Biochemist: The target is a quercetin dioxygenase-like cupin family protein from Amorphus.

Target sequence: MAGLSVTLDETTWHPWEDPEQGRDDRVSWTTVFPEHLAPVVGIADIDPGGALPRHYHAPVEIYHVIEGVGEVEIAGEIHSLREGVTAYVPANAWHETRNTGEGPLRILYFFPEARFEDVDYHFR

Starting binder: SEEMIRFLEELISDGEDMLAGAKQLVAQMKQNAEDATEFERAKRPLEEFIARLKAMLAAERAQ

Backbone model:
Amino acid sequence: MAGLSVTLDETTWHPWEDPEQGRDDRVSWTTVFPEHLAPVVGIADIDPGGALPRHYHAPVEIYHVIEGVGEVEIAGEIHSLREGVTAYVPANAWHETRNTGEGPLRILYFFPEARFEDVDYHFR
Amino acid sequence: SEEMIRFLEELISDGEDMLAGAKQLVAQMKQNAEDATEFERAKRPLEEFIARLKAMLAAERAQ
């Protein structure tokens, strides 16, 4: 993991927090380039049993599964995730992503129409 | 560096797979008579992102 470790050491990482259950240390995310390129591109890593808690944001988002298995609920619909799946999150859609496998779930996420600072996350 | 080259190569591969998946999903939406307008707008920024990664990779290899 040397390449990703270098990126992790040089970028700001954010844990996900669930207002009811607190933070899940199995979930981390970062942007690929700290220089705030538009569009926003990043990587989310979810360990087994972890989840990106339910949230929404105004910009549309695209997920692409690099590794692992899981599920994403988008606007009340559950979609299976596995390596090679691309999922579309509409503007302001509630979504939650869960690792249902035994290994890491790694997702490339992409905000095609936003800058890093323009994505405002809402958990309620 | 060799680590940066490997990182860029993997990210380009993942980005191209994402683009292919996005195109397939748009095609399915159109086949089902669904509005793909917002999703189609994502295609060009994703293509530009991939092109930028390839330019970065070429520059890294030239060192």
């Amino acid at each position: 993991m040397a390449g990703l470790s270098v990126t992790l050491d040089e970028t700001t990482w954010h844990p996900w927090e669930d207002p009811e259950q607190g933070r899940d240390d199995r979930v981390s995310w970062t942007t690929v380039f700290p220089e705030h390129l538009a569009p926003v591109v990043g990587i989310a890593d979810i360990d087994p049993g972890g989840a990106l808690p339910r949230h929404y944001h105004a910009p549309v988002e695209i997920y692409h599964v690099i590794e692992g298995v899981g599920e994403v609920e988008i606007a009340g619909e559950i979609h299976s995730l596995r390596e090679g799946v691309t999922a579309y999150v509409p503007a302001n859609a509630w979504h939650e992503t869960r690792n249902t496998g035994e290994g890491p779930l790694r997702i490339l996420y992409f905000f095609p129409e936003a800058r890093f600072e323009d994505v405002d996350y809402h958990f309620r | 560096s060799e680590e940066m080259i490997r990182f860029l190569e993997e990210l380009i591969s993942d980005g191209e797979d994402m683009l292919a998946g996005a195109k397939q999903l748009v095609a399915q939406m159109k086949q089902n008579a669904e509005d793909a307008t917002e999703f189609e707008r994502a295609k060009r920024p994703l293509e530009e992102f991939i092109a930028r990664l390839k330019a970065m990779l070429a520059a890294e290899r030239a060192q």

Structural biologist: Every structure and outcome here is computed, with effects scored on a predicted interface and none confirmed by experiment.

Biochemist: What does F7I+M18T+A42Y do to the binder?

Structural biologist: It brings a large predicted loss, with no reliable pose. Originally, the binder's Phe7 touches target Leu4 and Val32, Met18 reaches Ile62, His64, Leu108 and Phe110, and Ala42 meets Pro112. Short, polar threonine may underfill Met18's mostly hydrophobic site, but any of the three could be responsible.

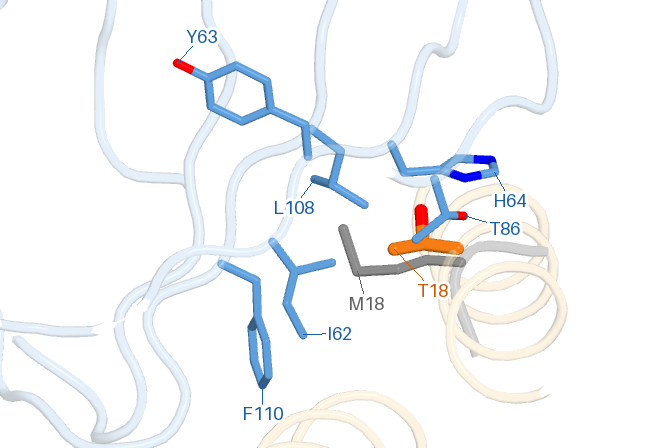
M18T overlaid on the earlier pose near Ile62, His64, Leu108 and Phe110, with the old side chain gray, the new orange and target residues blue. Each close-up shows one of several predicted models, with close polar atoms joined by dashes; the discussion ignores those that don't recur across predictions.

Biochemist: And F7S+M18E+R52W?

Structural biologist: This variant is far inferior by the score and cannot be placed confidently. Serine removes an aromatic contact, glutamate brings charge to Met18's site, and tryptophan replaces an arginine grazing target Leu37. Burying charge could be costly, though that effect isn't isolated.

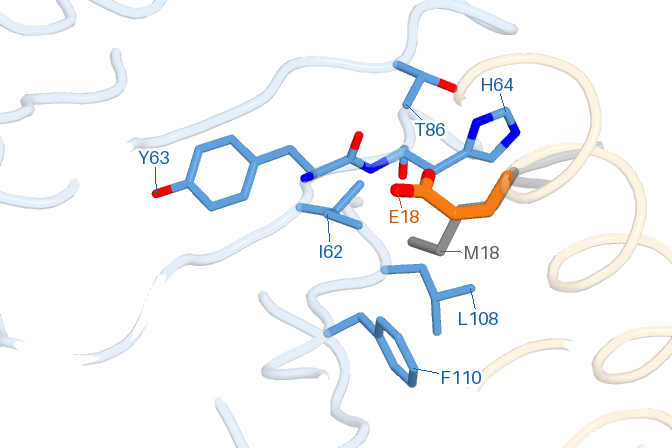
M18E overlaid on the earlier pose near Ile62, His64, Leu108 and Phe110.

Biochemist: What about F39L, in the second helix?

Structural biologist: A large predicted gain makes it the incumbent. Leucine keeps phenylalanine's contacts with target Ile62 and Tyr88. Binder Glu38 gains a hydrogen bond to the target's Ala91 backbone, while binder Met4 and Pro45 reach Thr7 and Phe110. The smaller side chain may let the helices settle better.

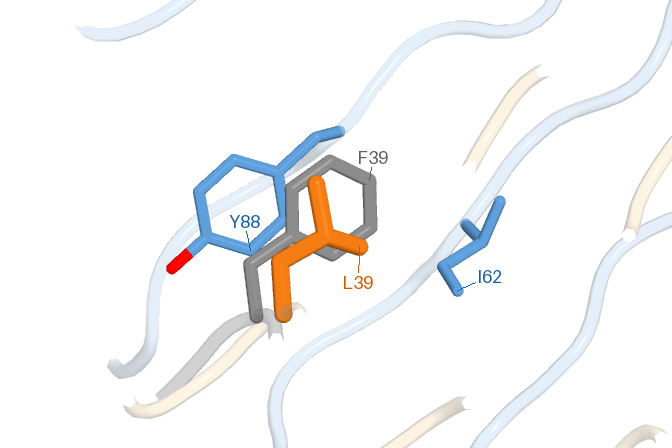
F39L beside target Ile62 and Tyr88.

Biochemist: How does A42M fare on top of that?

Structural biologist: It is inferior by the score, so alanine stays. Methionine reaches beyond target Pro112 to Val60, Glu61, Ile62 and Tyr88, but the recent contacts from binder Met4 and Glu38 disappear. Its bulk may shift the binder.

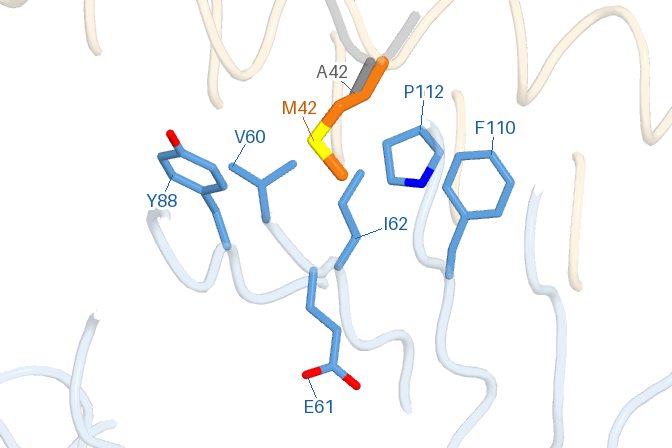
A42M among target Val60, Glu61, Ile62, Tyr88 and Pro112.

Biochemist: What comes of F7M+P45K?

Structural biologist: The pair gives a predicted gain and is kept. Met7 rests against target Val6, which phenylalanine only brushed in the incumbent. Lys45 retains target Pro112 but loses Phe110, and contacts elsewhere come and go. Replacing proline may steady the second helix, although the credit can't be divided.

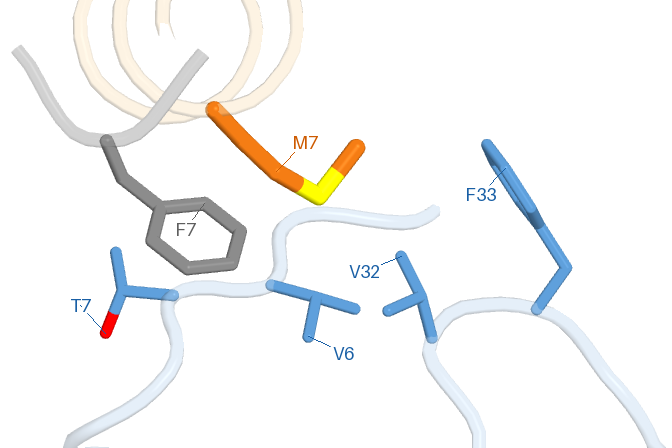
F7M near target Val6, Thr7, Val32 and Phe33.

Biochemist: And E2D+E3Q+M4F, at the binder's N-terminus?

Structural biologist: This is superior by the score and becomes the incumbent. Gln3 picks up target Thr7, and Phe4 lies against Ser5 and Val6, where methionine skimmed Ser5. Position 2 still has no stable partner. Better coverage of the target's N-terminal segment may explain the joint effect.

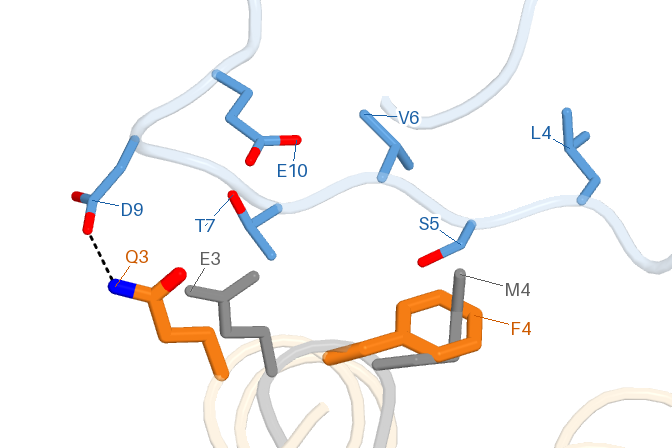
M4F and E3Q near target Ser5, Val6 and Thr7.

Biochemist: What happens with L46V?

Structural biologist: The predicted loss is large, and leucine remains. Both residues touch target Phe110, so the contacts don't explain it. Valine is shorter and less favorable in helices, either of which might matter.

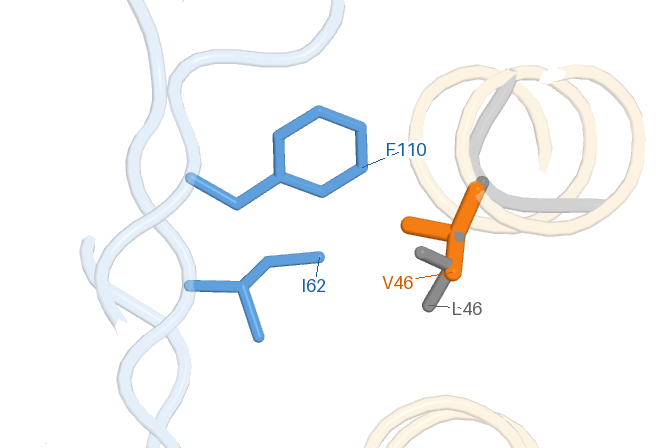
L46V beside target Ile62 and Phe110.

Biochemist: How about D17A+E38D?

Structural biologist: The score is essentially level, and the incumbent stands. Ala17 meets target His64 as aspartate did. Asp38 loses glutamate's Val60 contact and its hydrogen bonds to target Tyr88 and Ala91, while binder Met29 leaves Tyr88. Those interactions seem dispensable, unless alanine compensates.

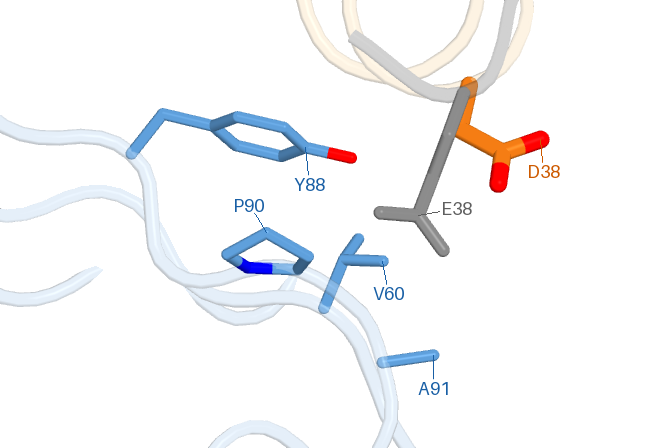
E38D near target Val60, Tyr88 and Ala91.

Biochemist: What does D14L do, in the first helix?

Structural biologist: It yields a predicted gain and carries forward. Both side chains contact target Ile66, but leucine presumably suits that nonpolar neighbor better than a carboxylate does. Binder Met7 also trades target Val32 for Gly3 and Leu4, and Gln3 reaches Val6.

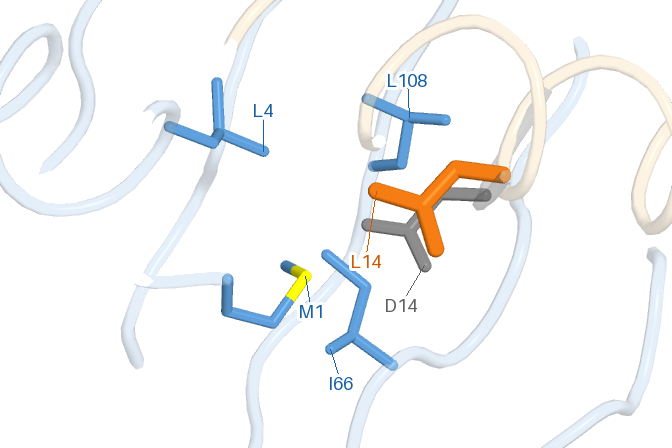
D14L near target Met1, Leu4, Ile66 and Leu108.

Biochemist: And L39Y?

Structural biologist: Tyrosine is far inferior by the score and is dropped. Leucine sits against target Tyr88, whereas this variant has no dependable pose. Together with the phenylalanine result, that suggests an aromatic ring fits poorly here.

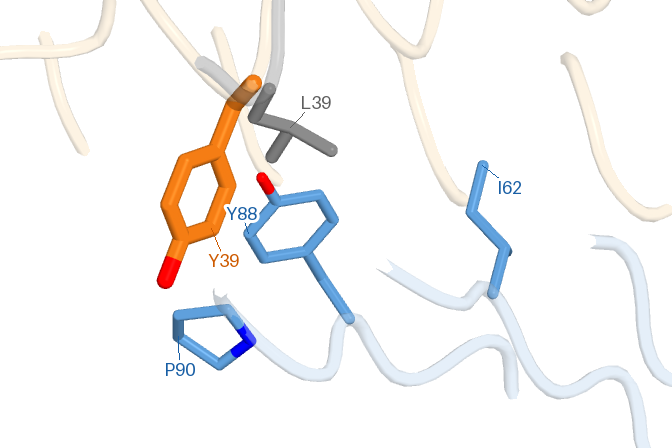
L39Y near target Ile62, Tyr88 and Pro90.

Biochemist: What is the effect of G15L?

Structural biologist: A large predicted loss leaves the incumbent in place. Binder Gly15 has no consistent target contact, and with leucine the pose becomes uncertain, so contacts offer no explanation.

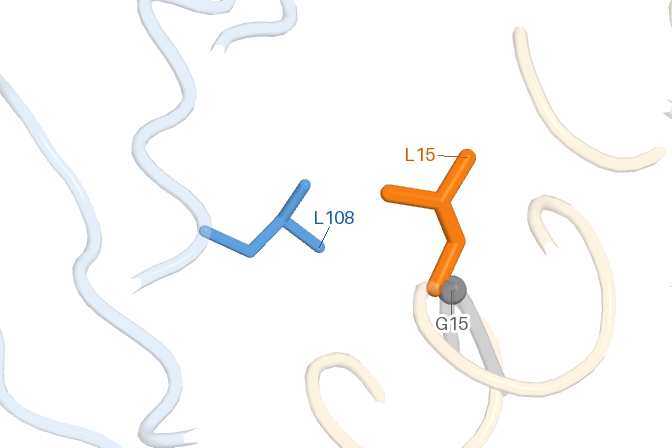
G15L overlaid on the earlier pose near target Leu108.

Biochemist: How does T37S compare?

Structural biologist: It scores about the same and isn't adopted. Neither small hydroxyl side chain engages the target steadily from this spot in the second helix.

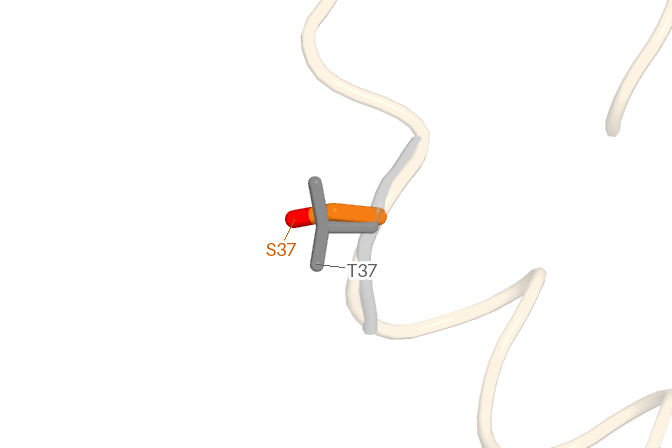
T37S, with no target residue close enough to draw.

Biochemist: What about G15L+A22V?

Structural biologist: Together they are superior by the score, giving a new incumbent. Leu15 now contacts target Leu108, and binder Leu11 gains Val41. Val22 lightly touches target Ile62 and Thr86, where alanine brushed only Thr86. Since G15L alone loses on the same background, valine changes its outcome, perhaps by adjusting how the helix sits. We have no result for A22V alone.

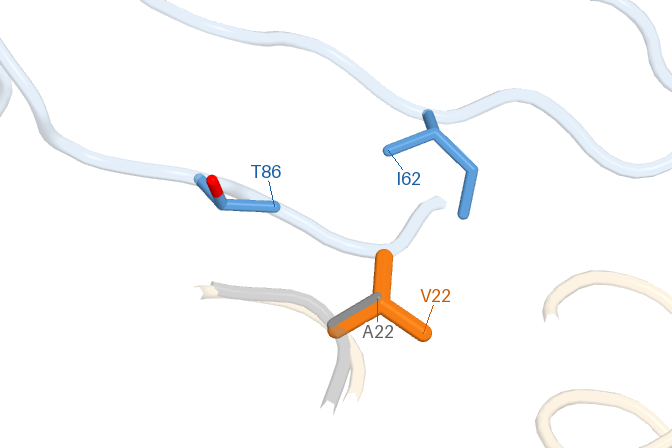
A22V near target Ile62 and Thr86.

Biochemist: And L39W?

Structural biologist: It produces a large predicted loss, so leucine stays against target Tyr88. No trustworthy pose emerges with tryptophan, which fits the inference that this site has limited room.

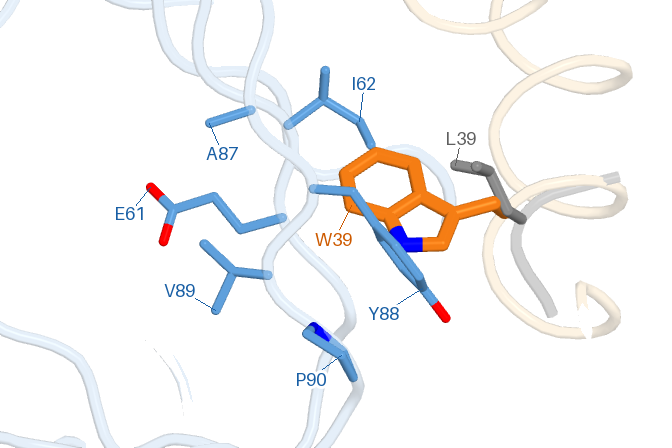
L39W overlaid on the earlier pose near target Ile62, Tyr88 and Pro90.

Biochemist: What does R52L change?

Structural biologist: The score hardly moves, and arginine is retained. It only grazes target Ala38 and Pro39, and leucine finds no lasting contact, so this position seems peripheral.

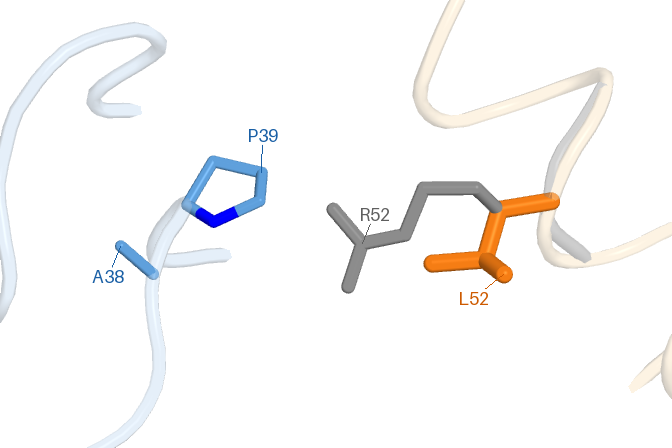
R52L near target Ala38 and Pro39.

Biochemist: How does L11T do?

Structural biologist: It roughly ties with the incumbent, which stays. Threonine keeps target Val41 but gives up Phe33. Binder Met7 and Glu10 lose some hold on the target's N-terminus, while Met7 gains Val32 and Leu14 gains Leu108, possibly offsetting that.

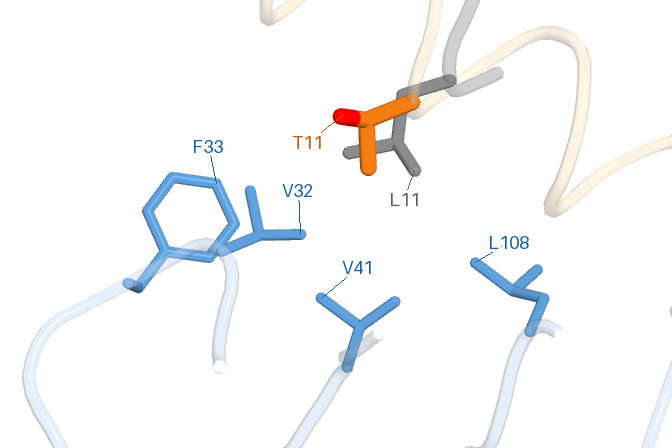
L11T among target Val32, Phe33, Val41 and Leu108.

Biochemist: And L11A+L15F+M18H?

Structural biologist: That combination is far inferior by the score, has no convincing pose and is discarded. It alters the residues covering target Phe33, Val41, Leu108 and Phe110 at once. Lost packing, crowding by phenylalanine or histidine's polarity could each contribute.

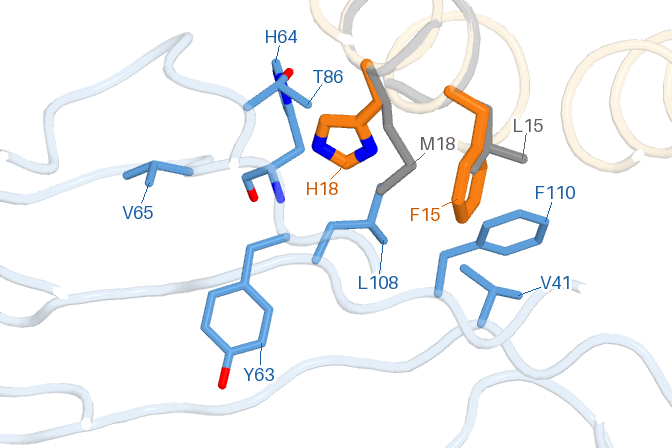
M18H and L15F overlaid on the earlier pose near target His64, Leu108 and Phe110.

Biochemist: What about E10A?

Structural biologist: There is no clear predicted change, so glutamate stays. It hydrogen-bonds to the target backbone from Met1 through Leu4, whereas alanine merely touches Met1. Those bonds may only repay the cost of taking a carboxylate out of water.

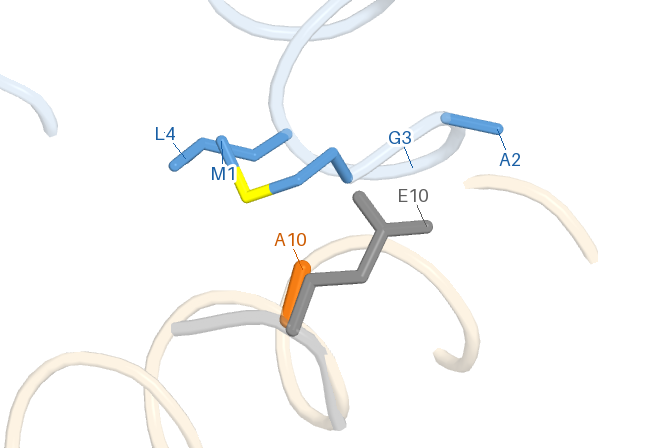
E10A beside target Met1, Ala2, Gly3 and Leu4.

Biochemist: Which design is best overall?

Structural biologist: The one carrying E2D+E3Q+M4F+F7M+D14L+G15L+A22V+F39L+P45K. It is far superior to the start by the score, with a confidently predicted interface.

Final binder: SDQFIRMLEELISLLEDMLAGVKQLVAQMKQNAEDATELERAKRKLEEFIARLKAMLAAERAQ

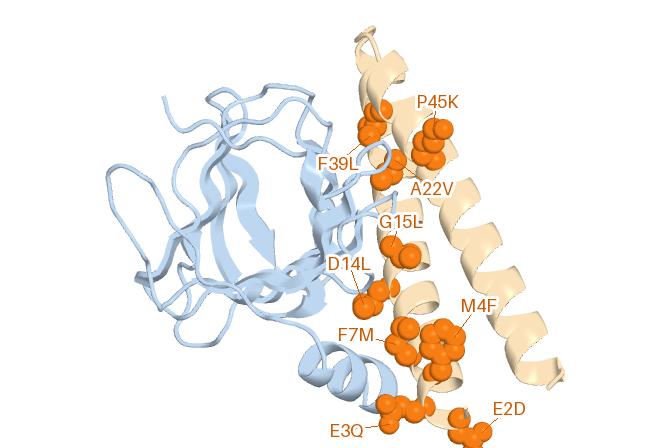
The final complex, with the target pale blue, the binder pale orange and side chains that differ from the start as orange spheres.

Biochemist: So what does this target want from a binder?

Structural biologist: The predictions favor well-fitted hydrophobic side chains across its nonpolar strands. On the binder, that means leucine at 14 against target Ile66, at 39 against Tyr88 and at 46 against Phe110. Met18 spans target Ile62, His64, Leu108 and Phe110, and every variant replacing it loses heavily, though always with other substitutions present. Binder Phe49 and Leu53 cover target Phe33 but go untested, while Gln3 and Met7 meet the target's N-terminal segment.

The predictions also favor a small residue at binder position 42, and leucine at 15 when valine accompanies it at 22. They argue against aromatics at 39, valine at 46 and aspartate at 14. Positions 11, 37 and 52 tolerate the substitutions tried, and the hydrogen bonds from Glu10 and Glu38 appear to matter less than nonpolar fit.